# Mutations in an antibody Fv directed at Arabidopsis At5g54830

A proline, its rigid ring set in a loop between a leucine and a threonine, was the most distinctive residue of the site. The target was the cytochrome b561, DM13 and DOMON domain-containing protein At5g54830 of Arabidopsis thaliana, possibly represented by a single domain.

Target sequence: SSLIGHESEFKMLQHQLRGVFTVVDDCSFRVSRFDMLSGSEVHWWGAMSSDFDNMTNDGFVISDQKLNQTFKNSSFIVRLLGNVTWDKLGVVSVWDLPTASDFGHVLLS

Starting Fv: VH: QVQLQQSGPRLVRPSQTLSLTCAISGDSVSSNSAAWSWIRQSPSRGLEWLGRTYYRSKWYNDYAVSVKSRITVNPDTSRNQFTLQLNSVTPEDTALYYCARARYYWGFDYWGQGTLVTVSS VL: QSALTQPASVSGSPGQSITISCTGTSSDVGGYNYVSWYQQHPDKAPKVLLYYVSNRPSGVSSRFSGSKSGNTASLTISGLQAEDQADYHCSSYTSSSTLVFGGGTKLTVL

Co-folded model of the target and the binder:
């Protein structure tokens, strides 16, 4: 994908979310210096746009790695689910599913 | 304006199933941003959250550990309501039962009027 | 067993400030900011005062404020008024994806 090497910072919205997002290859990304306060059931979430209605109605889980803890200055690789490709994503969000809340996101031009 | 209207029997015999209904006006049981809970209150235990149902692309349920083996909370989209079924009741299930809506961050912003359910022979 | 500990009662005089505590564990109050407070007058359903530790819904007086430190959340009522006499309940999300309530606090306005 032409997105390999894309790097941006999470837009912080809630739960003190911070971090740097880097596309590593066709099936994974890295997060670096990652901070987050715990949520209810927090997922790596994808959608075509950051519009609230698009994220709630048409968003989807992009990795089975859950975010059910507090993170401080953490770095790790996140693997996309097998049916998820970069061309289906305009945004990657840290999303609390039960509260329908966007903790923060990156835009994938 | 959101309103929650409860209905159901006030007396249930031991070992039977307690069934209550919560009718919703001013919102949808399938709202992508709401969750629908049952909560009960007794003098000895205070407020006790029992369980919830909510829709996020599909239906989800969560139940309190103390009742998980006996409880079901079901939505009914055609009637815009949700129900409580609590199986195998005992006198310890005697309580004032409320339905409630949670929006953002698990705050219960609307509550039903309450239904006092007595479990006795 | 109540999952969250509140004092059974507190009292204050009109105009004073009072604080009600709600103590849990690292698996609920300490682990999440999903703490809410409710006011309940006799024979009425509870009414939300605060959610997410300190957020006030529209229509709730600014005399009600909330905070959290460690495993303890606090509700502060400033400028106490006679109508504040009620029961007060806290709640928290838990690591088991459930919600739990405190035992409740009866506030008497003297």
């Amino acid at each position: 994908s032409s997105l390999i090497g894309h790097e941006s910072e999470f837009k912080m919205l809630q739960h003190q979310l911070r971090g740097v997002f880097t596309v590593v290859d066709d099936c994974s990304f890295r997060v670096s210096r990652f901070d987050m306060l715990s949520g209810s059931e927090v997922h790596w979430w994808g959608a075509m746009s950051s519009d609230f209605d698009n994220m709630t109605n048409d968003g989807f889980v992009i990795s089975d790695q859950k975010l059910n803890q507090t993170f401080k200055n953490s770095s790790f690789i996140v693997r996309l689910l097998g049916n998820v490709t970069w061309d289906k994503l305009g945004v990657v969000s840290v999303w609390d599913l039960p509260t329908a809340s966007d903790f923060g996101h990156v835009l994938l031009s | 304006q959101v309103q929650l209207q409860q209905s159901g029997p006030r007396l249930v015999r031991p070992s039977q199933t307690l069934s209550l209904t919560c009718a919703i006006s001013g919102d949808s049981v399938s709202s992508n941003s709401a969750a629908w809970s049952w909560i009960r209150q007794s003098p000895s235990r205070g407020l006790e959250w029992l369980g919830r149902t909510y829709y996020r692309s599909k239906w989800y349920n969560d139940y309190a550990v103390s009742v998980k083996s006996r409880i079901t909370v079901n939505p009914d989209t055609s009637r815009n309501q949700f129900t409580l079924q609590l199986n195998s009741v005992t006198p310890e299930d005697t309580a004032l039962y409320y339905c409630a809506r949670a929006r953002y961050y698990w705050g219960f912003d609307y509550w039903g009027q309450g239904t006092l359910v007595t479990v006795s022979s | 067993q109540s999952a969250l500990t509140q004092p059974a009662s507190v009292s204050g005089s009109p105009g004073q400030s009072i604080t009600i505590s709600c103590t849990g564990t690292s698996s609920d109050v300490g682990g999440y900011n999903y703490v809410s407070w409710y006011q309940q007058h006799p024979d009425k359903a509870p009414k939300v005062l605060l959610y997410y530790v300190s957020n006030r819904p529209s229509g709730v007086s600014s005399r009600f404020s909330g905070s959290k430190s460690g495993n303890t959340a606090s509700l502060t009522i400033s400028g106490l008024q006679a109508e504040d006499q009620a029961d007060y309940h806290c709640s928290s999300y838990t690591s088991s994806s459930t919600l739990v309530f405190g035992g409740g606090t009866k506030l008497t306005v003297l």

Binder residues are labelled VH or VL and numbered sequentially along each chain. However reasonable they seem, all structures and effects on binding were computed, not measured. The starting Fv, the initial running best, could not be placed reliably on the target.

## Mutant 1

VH A102G, VL N33K and VL N55E were predicted to leave the stability of the complex unchanged. Removing a methyl group from CDR-H3 and adding charges to CDR-L1 and CDR-L2 produced no dependable binding mode, so the starting Fv was retained.

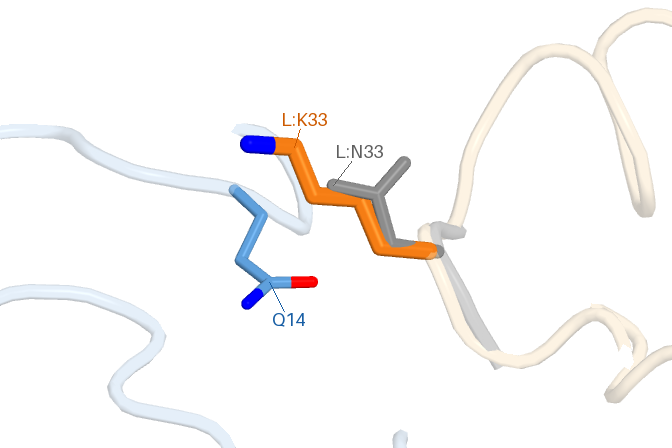
VL N33K near target Gln14, with the old binder overlaid on the new pose (old side chain gray, new orange, target blue). Dashes in these pictures mark polar contacts in a single prediction; some don't hold up in repeat predictions, and the text doesn't count them.

## Mutant 2

Pairing VH A102G with VL Y52F brought no predicted stabilization. The CDR-L2 residue kept its ring and lost its hydroxyl, but the placement remained too uncertain to interpret, and neither mutation was kept.

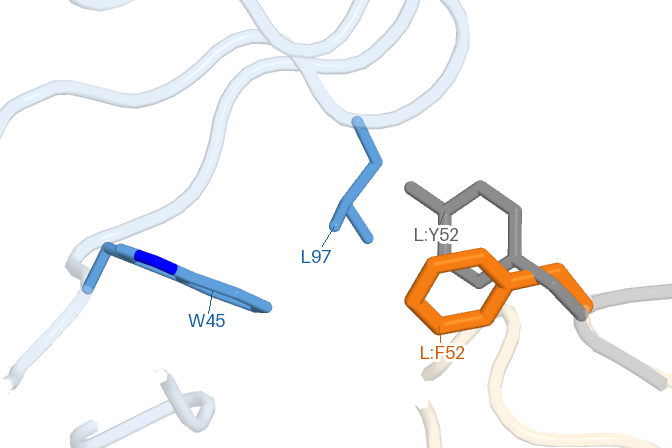
VL Y52F with target Trp45 and Leu97, the old binder overlaid on the new pose.

## Mutant 3

VH R56M, Y60I and Y105N with VL G31N were predicted neither to stabilize nor to destabilize the complex. Aliphatic side chains in CDR-H2 and amides in CDR-H3 and CDR-L1 left the orientation unresolved, and the set was dropped.

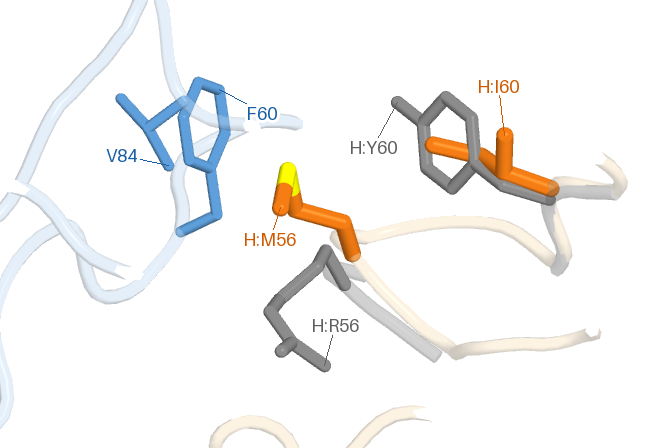
VH R56M and Y60I with target Phe60 and Val84, the old binder overlaid on the new pose.

## Mutant 4

With VH A102G and Y105L, predicted stability stayed as poor as before. Replacing a CDR-H3 aromatic ring with a branched side chain yielded no trustworthy contacts, and the starting Fv stood.

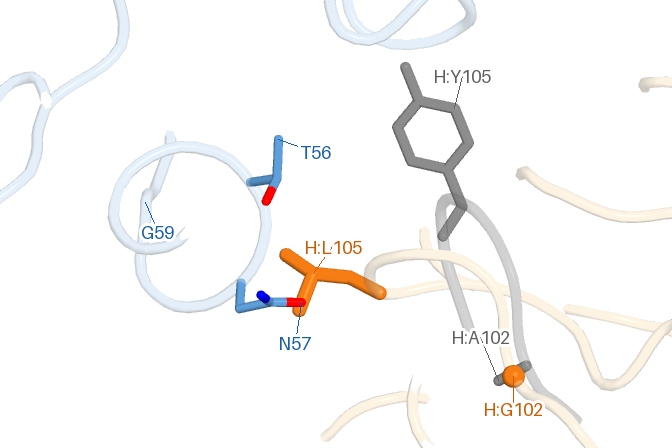
VH Y105L and A102G with target Thr56, Asn57 and Gly59, the old binder overlaid on the new pose.

## Mutant 5

VH A102G and Y104F made no difference to predicted stability. Trimming a methyl and a hydroxyl from CDR-H3 did not settle the Fv on the target, so the running best was unchanged.

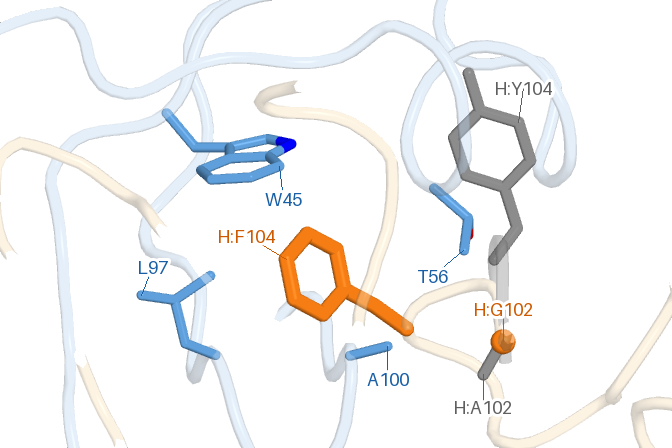
VH Y104F and A102G with target Trp45, Thr56, Leu97 and Ala100, the old binder overlaid on the new pose.

## Mutant 6

VH R52Y, A102G and G107A with VL G31S were predicted to stabilize the complex greatly, and became the running best. A defined interface appeared, in which VH Tyr52 of CDR-H2 rested against target Pro98. VL Ser31 grazed target Gln16 and Leu37, while VH Gly102 and Ala107 made no persistent contact.

An aromatic face generally suits a proline ring better than a charged arginine does, and the CDR-H3 changes may have reshaped that loop. No mutation was isolated, however, and VH A102G had not sufficed in earlier combinations.

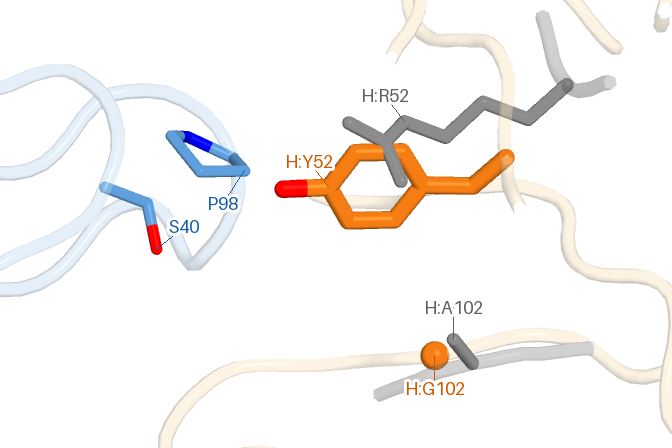
VH R52Y and A102G with target Ser40 and Pro98.

## Mutant 7

VH R103T and Y105H with VL S97N were predicted to destabilize the complex severely. In the running best, VH Arg103 brushed target Thr99, VH Tyr105 lay against target Gln14, and VL Ser97 hydrogen-bonded to the backbone of target Gly39. The mutant lost its reliable placement and was discarded. Any of the substitutions could have contributed.

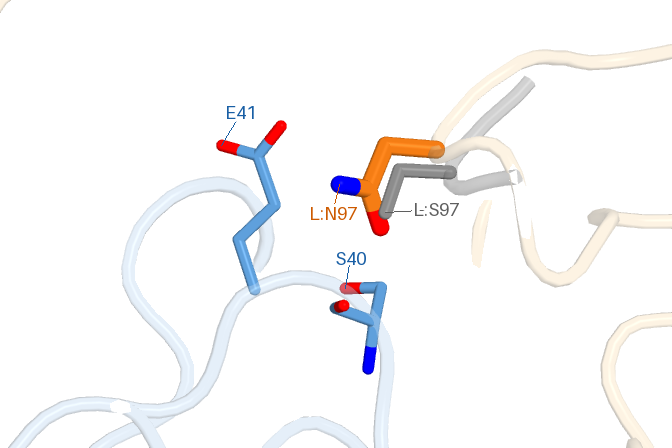
VL S97N with target Ser40 and Glu41, the old binder overlaid on the new pose.

## Mutant 8

For VH R103T with VL S31N, the prediction was a large destabilization, and mutant 6 remained the running best. The original residues had only light contacts, VH Arg103 with target Thr99 and VL Ser31 with target Gln16 and Leu37, which hardly explained the loss of a defined pose. Because mutant 7 shared R103T, the arginine may have supported CDR-H3 shape or charge in this background.

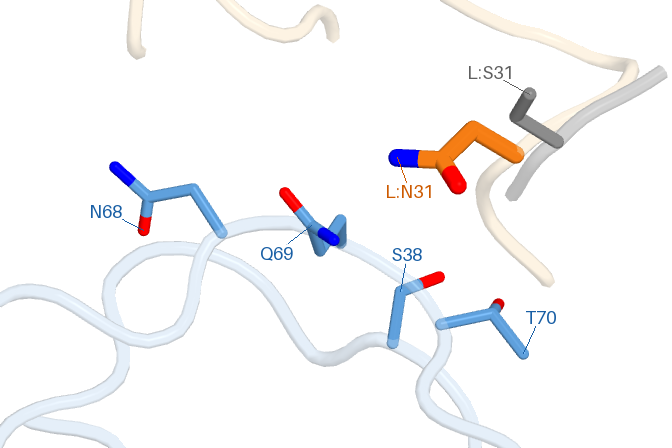
VL S31N with target Ser38, Asn68, Gln69 and Thr70, the old binder overlaid on the new pose.

## Mutant 9

VH A35V, S37N and Y104R with VL R56Q were predicted to stabilize the complex and were carried forward. In CDR-H1, VH Ala35 had scarcely reached target Pro98, whereas valine packed against it. VH Arg104 lay against target Phe52, as the tyrosine had. VH position 37 and VL position 56 made no lasting contact before or after.

Nearby, VH Trp106 gained packing against target Pro98 as VH Tyr52 lost it, and VH Tyr105 loosened from target Gln14. The larger valine plausibly filled space beside the proline, and arginine can pair favorably with an aromatic ring, but their separate contributions were unknown.

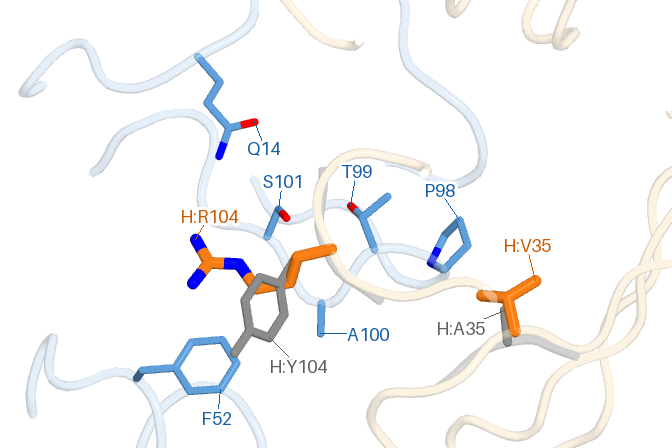
VH Y104R and A35V with target Gln14, Phe52, Pro98, Thr99, Ala100 and Ser101.

## Mutant 10

VH S31R, R103T and Y105H left predicted stability about level with mutant 9 and were not adopted. VH position 31 remained without steady contact, and the light touches of VH Arg103 on target Thr99 and VH Tyr105 on target Gln14 and Thr99 disappeared. VH Arg104 gained hydrogen bonds to target Ser101 and the backbone of Thr99 and Ala100, while VL Tyr32 stopped packing against target Leu37. R103T was thus tolerated here, perhaps because the neighboring arginine compensated.

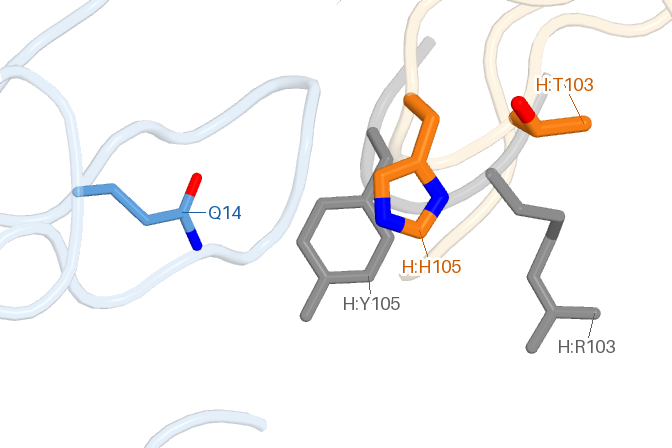
VH Y105H and R103T with target Gln14.

## Mutant 11

Combining VH S31R, S33T and Y105H had little predicted effect on the complex, and mutant 9 stood. VH Thr33 newly skimmed target Phe52, Thr56 and Ala100, while VH Arg31 found no steady partner. VH His105 kept the tyrosine's marginal contacts with target Gln14 and Thr99, suggesting that either ring was acceptable in this background.

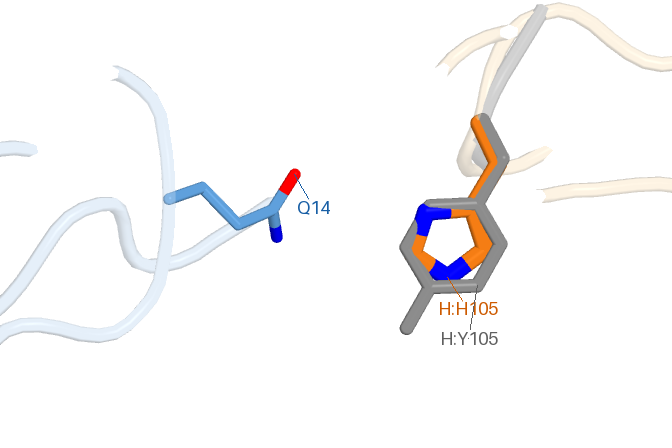
VH Y105H with target Gln14.

## Mutant 12

VH S33T alone was predicted to be essentially neutral and was not retained. With its extra methyl group, threonine packed against target Phe52 where serine had made no steady contact, and VH Arg104 gained a hydrogen bond to target Ser101. These gains may have been offset, since VL Tyr32 lost its packing against target Leu37 and the VL Ser95 backbone lost its hydrogen bond to target Ser38.

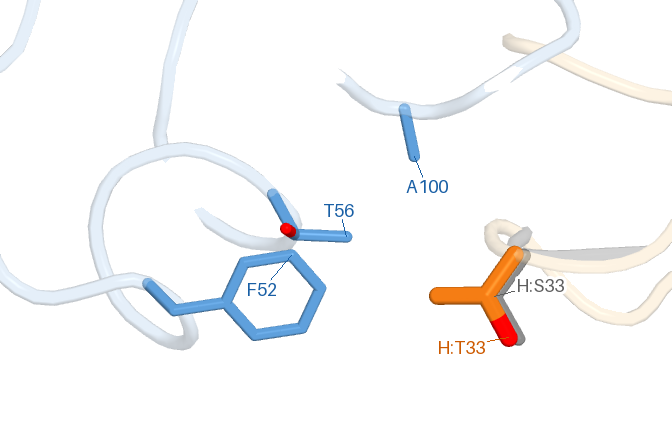
VH S33T with target Phe52, Thr56 and Ala100.

## Mutant 13

VH S33T with VL S31D and S97Q gave no appreciable change in predicted stability, leaving mutant 9 in place. VH Thr33 again met target Phe52, and VH Tyr105 and Trp106 gained packing against target Gln14 and Ser40, respectively. VL Asp31, like serine, only grazed target Gln16 and Leu37.

The longer VL Gln97 lacked serine's hydrogen bond to the target Gly39 backbone. Also lost were hydrogen bonds from VL Tyr32 and the VL Ser95 backbone to target Ser38, and from VL Tyr93 to the target Ser40 backbone. Polar VL contacts appeared to have been traded for VH packing.

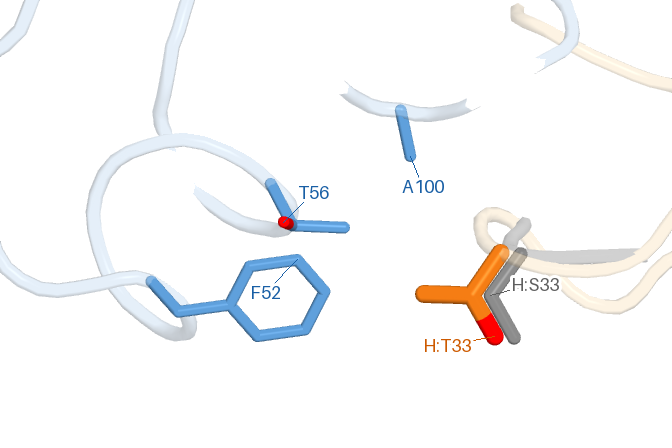
VH S33T beside target Phe52, Thr56 and Ala100.

## Mutant 14

With VH S31R and R103T, the complex was predicted to be about as stable as before, and the pair was dropped. Neither new side chain engaged the target steadily, so the faint contact of VH Arg103 with target Thr99 was lost. VH Arg104 instead packed against that threonine and hydrogen-bonded to target Ser101, again suggesting compensation. VL Ser97 added packing against target Ser40.

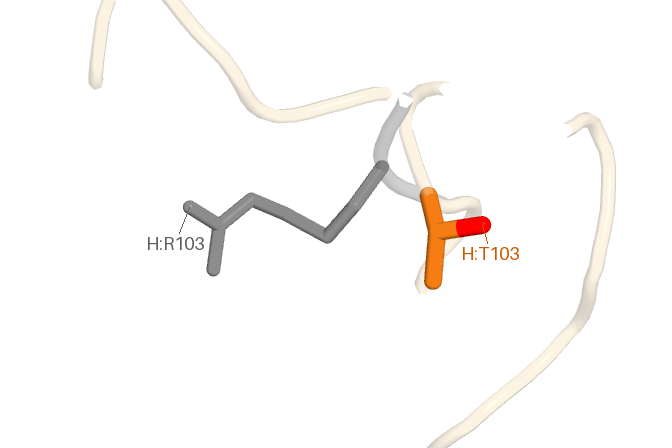
VH R103T, with no target residue near enough to draw.

## Mutant 15

VH S33T and S57N with VL S31N were predicted to stabilize the complex slightly, and became the running best. Unlike serine, VH Thr33 lightly touched target Phe52, Thr56, Pro98 and Ala100. VH position 57 in CDR-H2 still made no steady contact, and VL Asn31 preserved the glancing contacts with target Gln16 and Leu37. These contacts did not clearly explain the gain, particularly as S33T alone had been neutral.

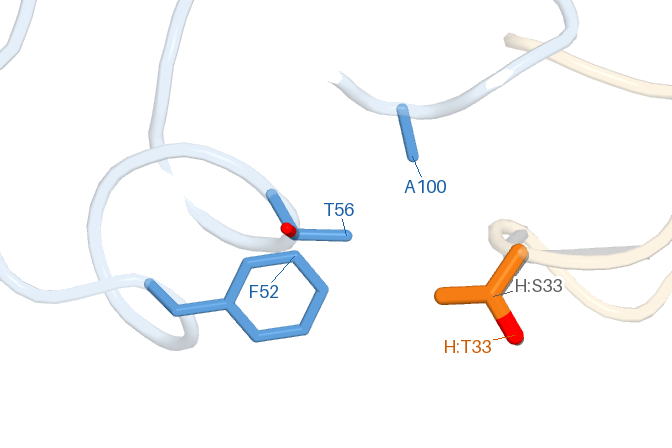
VH S33T near target Phe52, Thr56 and Ala100.

## The final design and the target's preferences

Mutant 15 was the best overall, with a confidently modelled interface and a complex predicted to be far more stable than at the start. It carried VH S33T, A35V, S37N, R52Y, S57N, A102G, Y104R and G107A, plus VL G31N (by way of serine) and R56Q.

Final Fv: VH: QVQLQQSGPRLVRPSQTLSLTCAISGDSVSSNTAVWNWIRQSPSRGLEWLGYTYYRNKWYNDYAVSVKSRITVNPDTSRNQFTLQLNSVTPEDTALYYCARGRRYWAFDYWGQGTLVTVSS VL: QSALTQPASVSGSPGQSITISCTGTSSDVGNYNYVSWYQQHPDKAPKVLLYYVSNQPSGVSSRFSGSKSGNTASLTISGLQAEDQADYHCSSYTSSSTLVFGGGTKLTVL

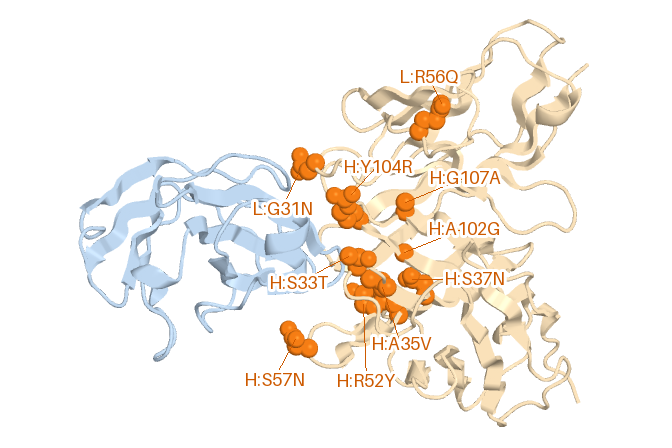
The final complex, with the target pale blue, the binder pale orange and side chains differing from the start as orange spheres.

The predictions favored aromatic and aliphatic surfaces around target Leu97 and Pro98. VH Val35, Tyr54 and Trp106 surrounded the proline, VH Tyr60 covered target Leu97 and Glu41, and VH Arg56 both packed against the leucine–proline pair and hydrogen-bonded to its backbone. On the target's helical residues, the long VH Arg104 lay against Phe52 and the polar VH Asn32 hydrogen-bonded to Asn57.

Along the target loop from Ser38 to Ser40, the predictions favored hydrogen bonding by tyrosines and small polar residues: VL Tyr32, Tyr93, Ser97 and the Ser95 backbone. VL Tyr32 and Tyr34 also packed against target His15, with Tyr34 hydrogen-bonding to it and to target Gln14. Many of these positions were never varied, so their roles rested on modelled contacts alone.

The predictions argued against removing VH Arg103 in designs lacking Arg104, although that mutation was never tested alone. They showed no benefit from sets adding charge at VH position 31, or from extra VH packing gained at the expense of VL hydrogen bonds. They favored a snugly enclosed proline with the polar contacts to the serine–glycine loop intact.